# Predicted effects of sequence changes in a nanobody against an acyl carrier protein

The target was an acyl carrier protein from Actinomycetes, possibly a single domain of a longer protein. Proteins of this family carry acyl chains, as thioesters, between the enzymes that build them. The binder was a nanobody of 115 residues. Measured binding played no part in what follows: structures and outcomes alike were computed.

Target sequence: MTVRDELAALVSAASDGEVSRAEVLAADSLPDIGVTSLTILRLVDAVEDRYGLALDLDADATFLHTLDGLVEHVTARADQR

Starting binder sequence: QVQLQESGGGLVQAGGSLRLSCAASGSSVSKAFTTWYRQAPGKQREWVATMLSGGFKMYASSVEGRFTLSRDNAKNTVYLQMNSLKPEDTAVYYCNLAVGRGEYWGQGTQVTVSS

Residues in both chains are numbered sequentially, so the nanobody numbers do not follow an antibody scheme.

The site on the target combined helical residues with a neighbouring loop. Target S37, L38, I40 and L41 lay on one helical stretch, and L57 to A61 formed a loop leading to T62 and H65 on another. The surface was therefore mixed, with greasy leucines and isoleucine beside polar and acidic groups.

In the starting model, binder F33 in CDR1 sat against target I40, L41 and L57, while T35 hydrogen-bonded to S37. Framework residue W47 covered P31 and H65. In CDR2, L52 met L57, F56 lay along A59 to T62, and M58 touched T62 and H65. In CDR3, A98 contacted S37 and L38, and E103 contacted L38. This design was the first template. Each variant was compared with the template of the moment and replaced it only if it was predicted to bind better.

## 1. G54N

Carrying G54N, the binder was predicted to form a weaker interaction with the target than the template did. G54, in CDR2, made only slight contact with target L57 and D58. The model did not place N54 reliably, so its new contacts are unknown. One possible reason is that the larger asparagine side chain fitted poorly where glycine had none. The template stayed as it was.

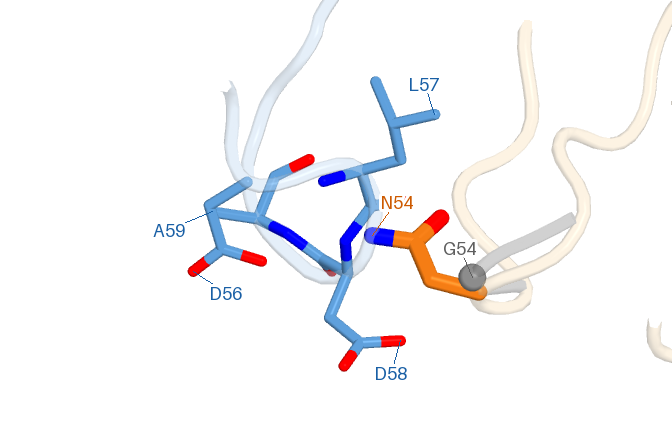
G54N, laid onto the earlier design's pose, with the old side chain in gray, the new one in orange and target residues D56, L57, D58 and A59 in blue. Here and below, any dashes link polar atoms that lie close in one sampled model; the text counts only contacts that most of the models share.

## 2. F33T

Compared with the template, F33T in the binder was predicted to produce looser binding. F33, in CDR1, rested its aromatic ring against target I40, L41 and L57. The position of T33 could not be modelled with confidence. Threonine is smaller and more polar than phenylalanine, so it probably offered less to this hydrophobic patch. F33 was kept.

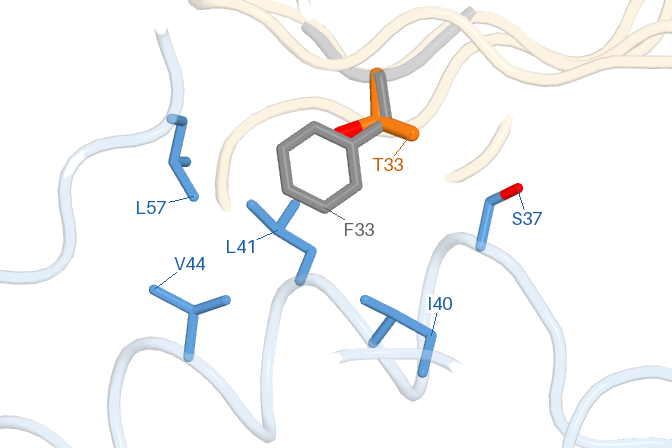
F33T, laid onto the earlier design's pose, near target residues S37, I40, L41, V44 and L57.

## 3. F33V

F33V was predicted to compromise binding. The template residue was again F33, in contact with target I40, L41 and L57, and the model gave no dependable placement for V33. Valine is hydrophobic, so polarity cannot be the explanation here. Its smaller size and lack of an aromatic ring may have left the patch less well covered. The template did not change.

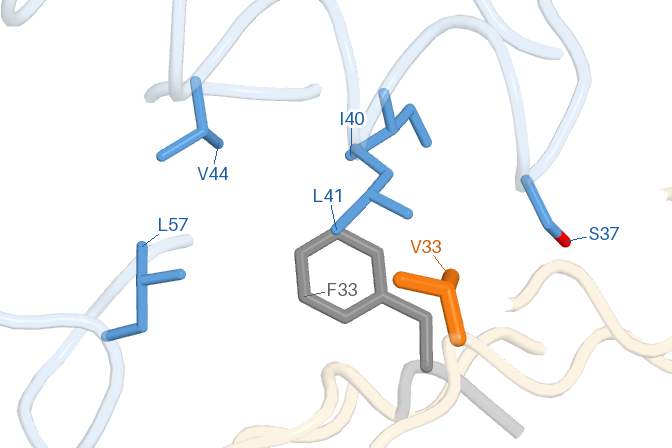
F33V in the binder, shown with target residues S37, I40, L41, V44 and L57.

## 4. F33W

Binding to the target under F33W was predicted to be improved. F33 had touched target I40, L41 and L57. W33 kept all three contacts and added L64. The larger aromatic side chain probably covered more of the hydrophobic surface. F33W was carried forward, and the template now had tryptophan at position 33.

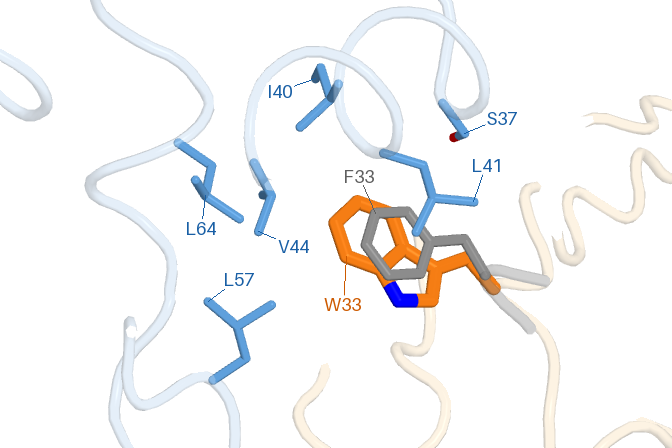
F33W in the binder, shown with target residues S37, I40, L41, V44, L57 and L64.

## 5. L52F

The predicted effect of L52F on binding was strongly detrimental. L52, in CDR2, made only light contact with target L57 and A61 in this template. F52 could not be placed with confidence, so what it would have touched is uncertain. The bulkier ring may not have fitted beside its surroundings in this version of the binder. L52 was retained.

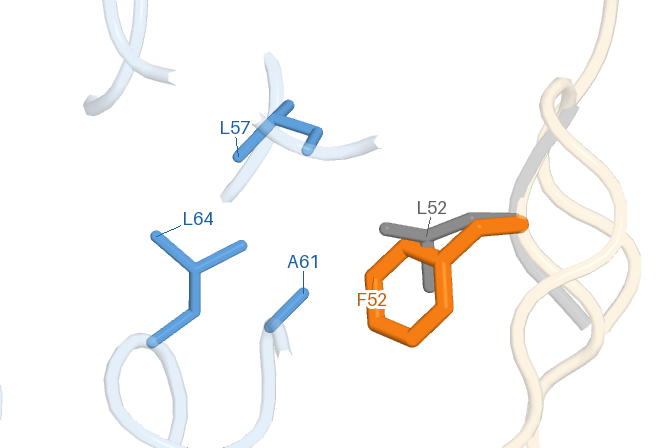
L52F, laid onto the earlier design's pose, near target residues L57, A61 and L64.

## 6. E103D

Carrying E103D, the binder was predicted to form a much weaker interaction with the target than the template did. E103, in CDR3, lay against target L38. D103 had no reliable modelled position. The change kept the negative charge and shortened the side chain, so reach is a more likely explanation than charge. E103 remained in the template.

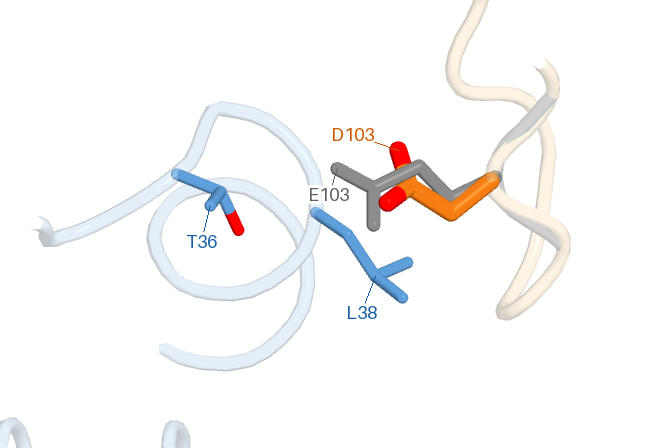
E103D, laid onto the earlier design's pose, near target residues T36 and L38.

## 7. G100R

Compared with the template, G100R in the binder was predicted to produce much tighter binding. G100, in CDR3, had only brushed target L38 and L41. R100 formed a salt bridge with target D45, and this pairing of opposite charges is the likeliest source of the gain.

Contacts also shifted elsewhere. W33 gained target S37 and H65 but lost L57, W47 exchanged H65 for D32, and F56 lost A61. G100R was carried forward together with W33.

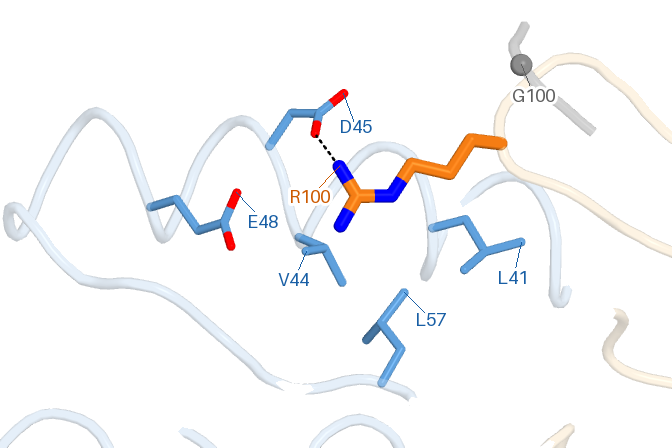
G100R in the binder, shown with target residues L41, V44, D45, E48 and L57.

## 8. R100D

R100D was predicted to compromise binding severely. In the template, R100 was paired with target D45 through a salt bridge. D100 was not confidently placed. The change put a negative charge where a positive one had faced an acidic residue, so lost attraction and possible repulsion are reasonable explanations. R100 was kept.

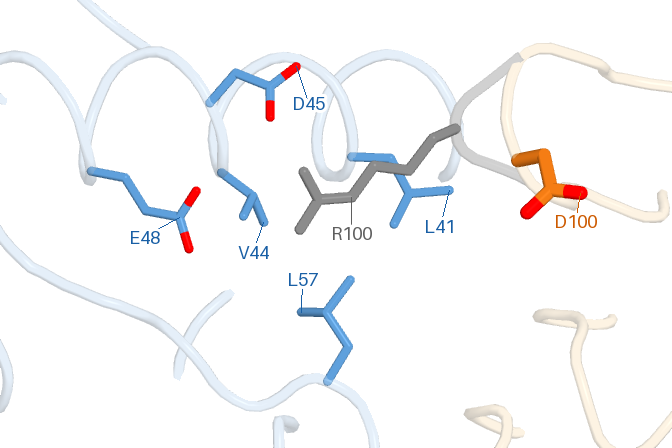
R100D, laid onto the earlier design's pose, near target residues L41, V44, D45, E48 and L57.

## 9. M58F

Binding to the target under M58F was predicted to be impaired. M58, in CDR2, contacted target T62 and H65, and F58 contacted the same two residues. The listed contacts therefore do not explain the poorer outcome. At most, they show that keeping the same neighbours was not enough to preserve predicted binding. The template still had M58.

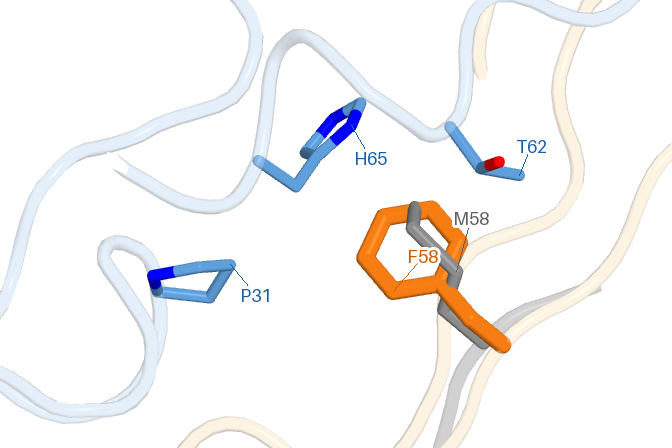
M58F in the binder, shown with target residues P31, T62 and H65.

## 10. M58D

The predicted effect of M58D on binding was favorable. M58 had contacted target T62 and H65. D58 gave up T62 but stayed against H65 and formed a hydrogen bond with it. A small acidic side chain may suit a histidine neighbour better than methionine did, since it can offer a polar interaction.

Nearby, T50 gained contact with H65 and A98 gained L38, while W33 and L52 both lost H65. M58D was carried forward, joining W33 and R100 in the template.

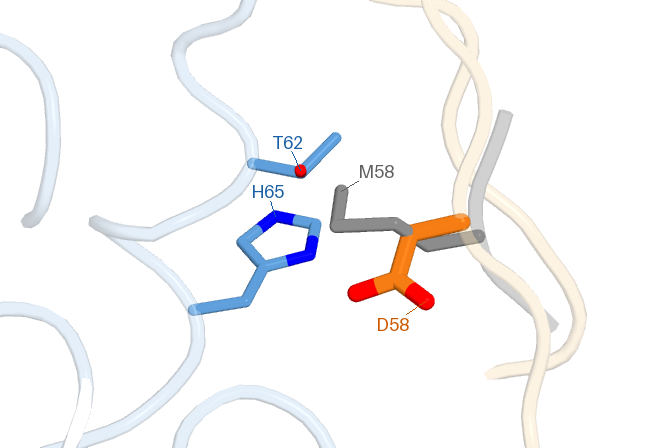
M58D in the binder, shown with target residues T62 and H65.

## 11. A98L

Carrying A98L, the binder was predicted to form a much weaker interaction with the target than the template did. A98, in CDR3, sat against target S37 and L38. L98 could not be positioned with confidence. Leucine is more hydrophobic than alanine but also considerably larger, so crowding is a plausible cause. A98 was retained.

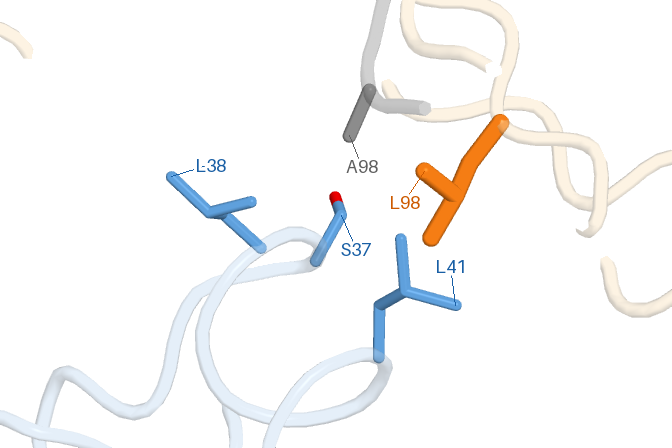
A98L in the binder, shown with target residues S37, L38 and L41.

## 12. L52V

Compared with the template, L52V in the binder was predicted to produce much looser binding. L52 now rested on target A61 and T62. V52 made only marginal contact with A59 and A61, and A98 lost its contact with L38. The shorter hydrophobic side chain probably filled less of the space beside the loop. The template was unchanged.

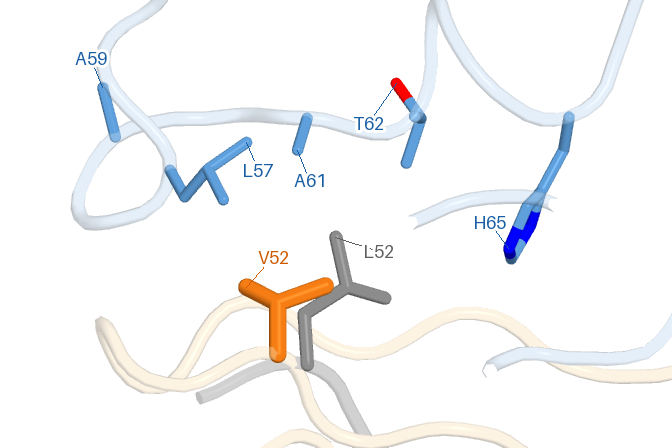
L52V in the binder, shown with target residues L57, A59, A61, T62 and H65.

## 13. E103Y

E103Y was predicted to compromise binding severely. E103 had contacted target L38. Y103 kept that contact and added S37, and S53 gained a hydrogen bond to D58. Against this, W33 lost S37 and A98 lost L38. The bulkier tyrosine may have displaced these neighbours, although the contacts alone do not account for so large an effect. E103 was kept.

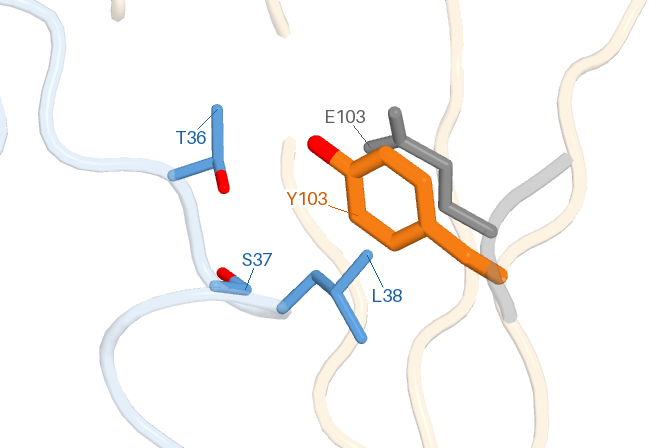
E103Y in the binder, shown with target residues T36, S37 and L38.

## 14. L52D

Binding to the target under L52D was predicted to be impaired. L52 had lain against target A61 and T62. The side chain of D52 hydrogen-bonded to the backbone of A61, and W33 gained contact with A61. However, D52 also sat close to target D60, which carries the same negative charge. Repulsion between the two may have outweighed the new hydrogen bond. L52 stayed in the template.

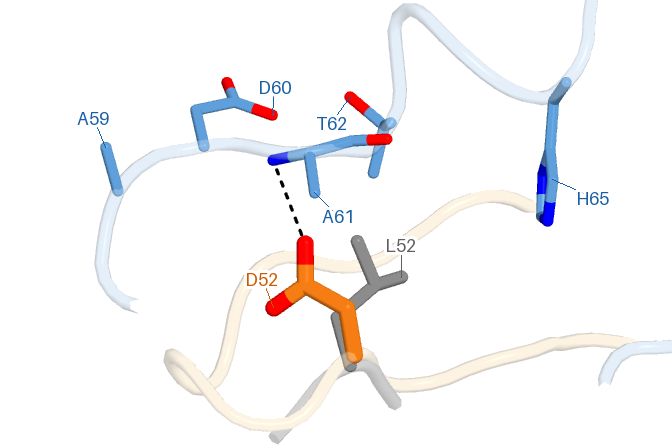
L52D in the binder, shown with target residues A59, D60, A61, T62 and H65.

## 15. A98G

The predicted effect of A98G on binding was strongly detrimental. A98 touched target S37 and L38 in the template. G98 had no dependable modelled position. The change removed a single methyl group, so the loss of that small hydrophobic contact may have contributed, as may the extra backbone flexibility of glycine. The template was unchanged.

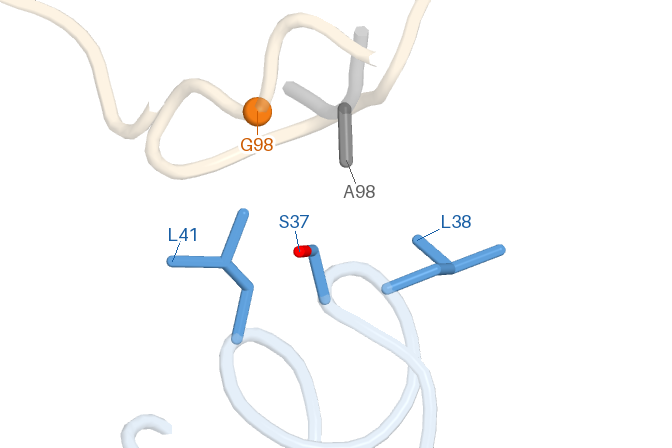
A98G in the binder, shown with target residues S37, L38 and L41.

## 16. V99P + E103I

Carrying V99P + E103I, the binder was predicted to form a much weaker interaction with the target than the template did. Both positions are in CDR3. V99 had only grazed target L38 and L41, whereas E103 lay firmly against L38. Neither new residue was confidently placed. Proline restricts the backbone and could have disturbed the loop, but the two changes were made together and their effects cannot be separated. V99 and E103 were both retained.

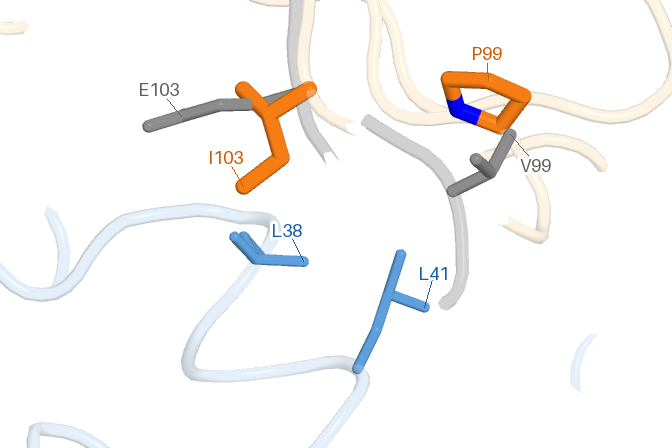
V99P + E103I, laid onto the earlier design's pose, near target residues L38 and L41.

## 17. R100G

Compared with the template, R100G in the binder was predicted to produce much looser binding. R100 held its salt bridge with target D45, and the model could not settle the position of G100. Glycine has no side chain with which to replace the charge pairing, which probably explains the loss. R100 remained.

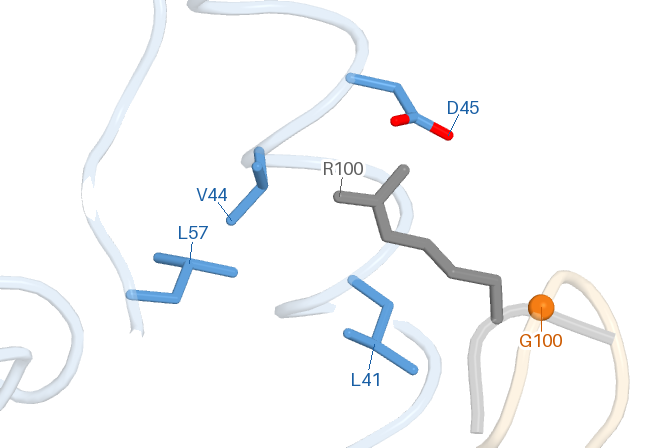
R100G in the binder, shown with target residues L41, V44, D45 and L57.

## 18. W33R

W33R was predicted to compromise binding severely. W33 touched target S37, I40, L41 and L64. R33 was not placed with confidence. Exchanging a large aromatic ring for a charged, flexible side chain probably suited this mostly hydrophobic patch poorly. W33 was kept.

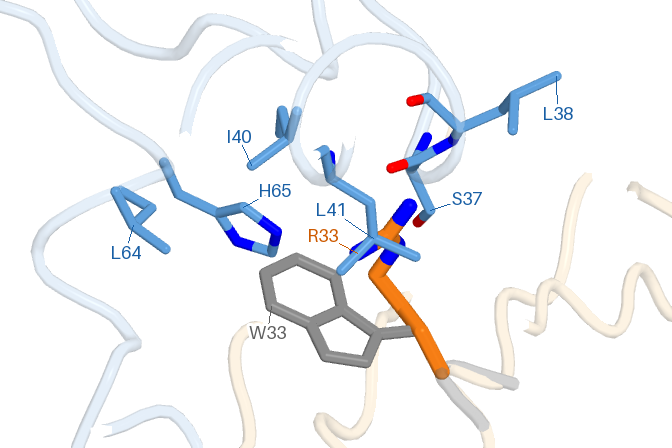
W33R, laid onto the earlier design's pose, near target residues S37, L38, I40, L41, L64 and H65.

## 19. W33F + L52F

Binding to the target under W33F + L52F was predicted to be improved. W33 had contacted target S37, I40, L41 and L64, and L52 had contacted A61 and T62. F33 touched S37, L41, L57 and L64, while F52 kept A61 and T62 and added H65. W47 also gained H65, whereas D58 lost its packing against H65 and A98 lost L38.

A smaller ring at position 33 may have made room for a larger one at position 52. No variant tested either change alone in this template, so the gain belongs to the pair. W33F + L52F was carried forward.

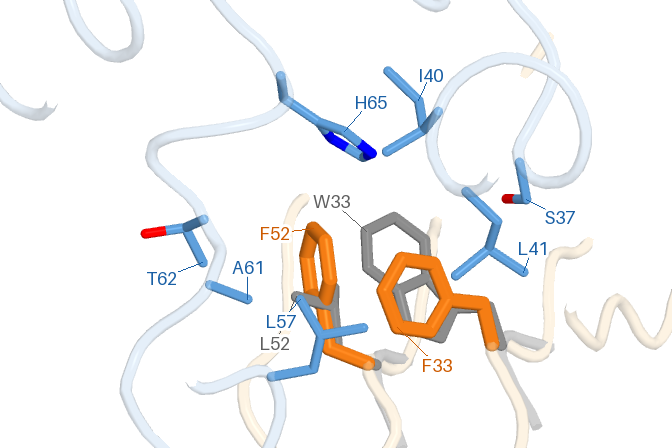
W33F + L52F in the binder, shown with target residues S37, I40, L41, L57, A61, T62 and H65.

## The final design

The last template was the best design overall, and it was predicted to bind far better than the starting binder. Because position 33 had returned to phenylalanine, it differed from the start by L52F + M58D + G100R.

Final binder sequence: QVQLQESGGGLVQAGGSLRLSCAASGSSVSKAFTTWYRQAPGKQREWVATMFSGGFKDYASSVEGRFTLSRDNAKNTVYLQMNSLKPEDTAVYYCNLAVRRGEYWGQGTQVTVSS

Its interface was modelled with confidence. Besides the contacts described above, T35 still hydrogen-bonded to target S37, the side chain of S53 hydrogen-bonded to the backbone of L57, and F56 lay against A59 and D60. D58 kept its hydrogen bond to H65, and R100 its salt bridge with D45.

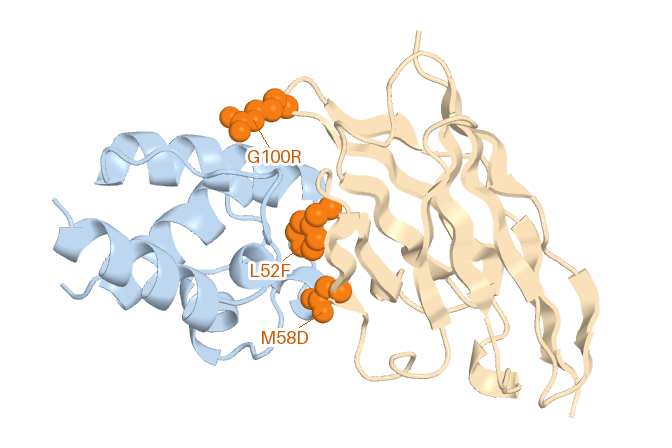
The whole final complex, with the target in pale blue, the binder in pale orange and the side chains that differ from the start as orange spheres.

## What this target wants from a binder

The predictions favor a positive charge at binder position 100, facing target D45. Arginine brought a large gain, and both glycine and aspartate brought large losses when they replaced it. Of all the positions, this one has the clearest chemical explanation.

Position 33 favors a large aromatic side chain against the target's hydrophobic patch. Threonine, valine and arginine all fared worse than the aromatic residue they replaced. The choice between phenylalanine and tryptophan appears to depend on the rest of the binder: tryptophan did better in the starting design, while phenylalanine appeared in the best one, together with F52.

Position 52 favors a sizeable hydrophobic residue near target A61 and T62. Valine and aspartate both did worse than leucine, and an acidic residue there risks repulsion from D60. Phenylalanine did badly in an early template but was part of a successful pair later, so its value seems to depend on context.

At position 58, beside target H65, aspartate was favored over methionine, and phenylalanine was worse than methionine. At position 98, the predictions favor alanine, since both a larger and a smaller residue caused large losses. Glutamate is the safest choice at position 103: aspartate and tyrosine were much worse, and isoleucine failed in a pair that leaves its own effect unknown. Glycine was preferred to asparagine at position 54, the only alternative tried there.

Overall, the predictions favor matching the target's mixed surface: aromatic residues over its hydrophobic patch, arginine facing D45, an acidic group beside H65, and a closely fitted CDR3. They argue against negative charge near D45 or D60, and against assuming that more contacts mean better binding.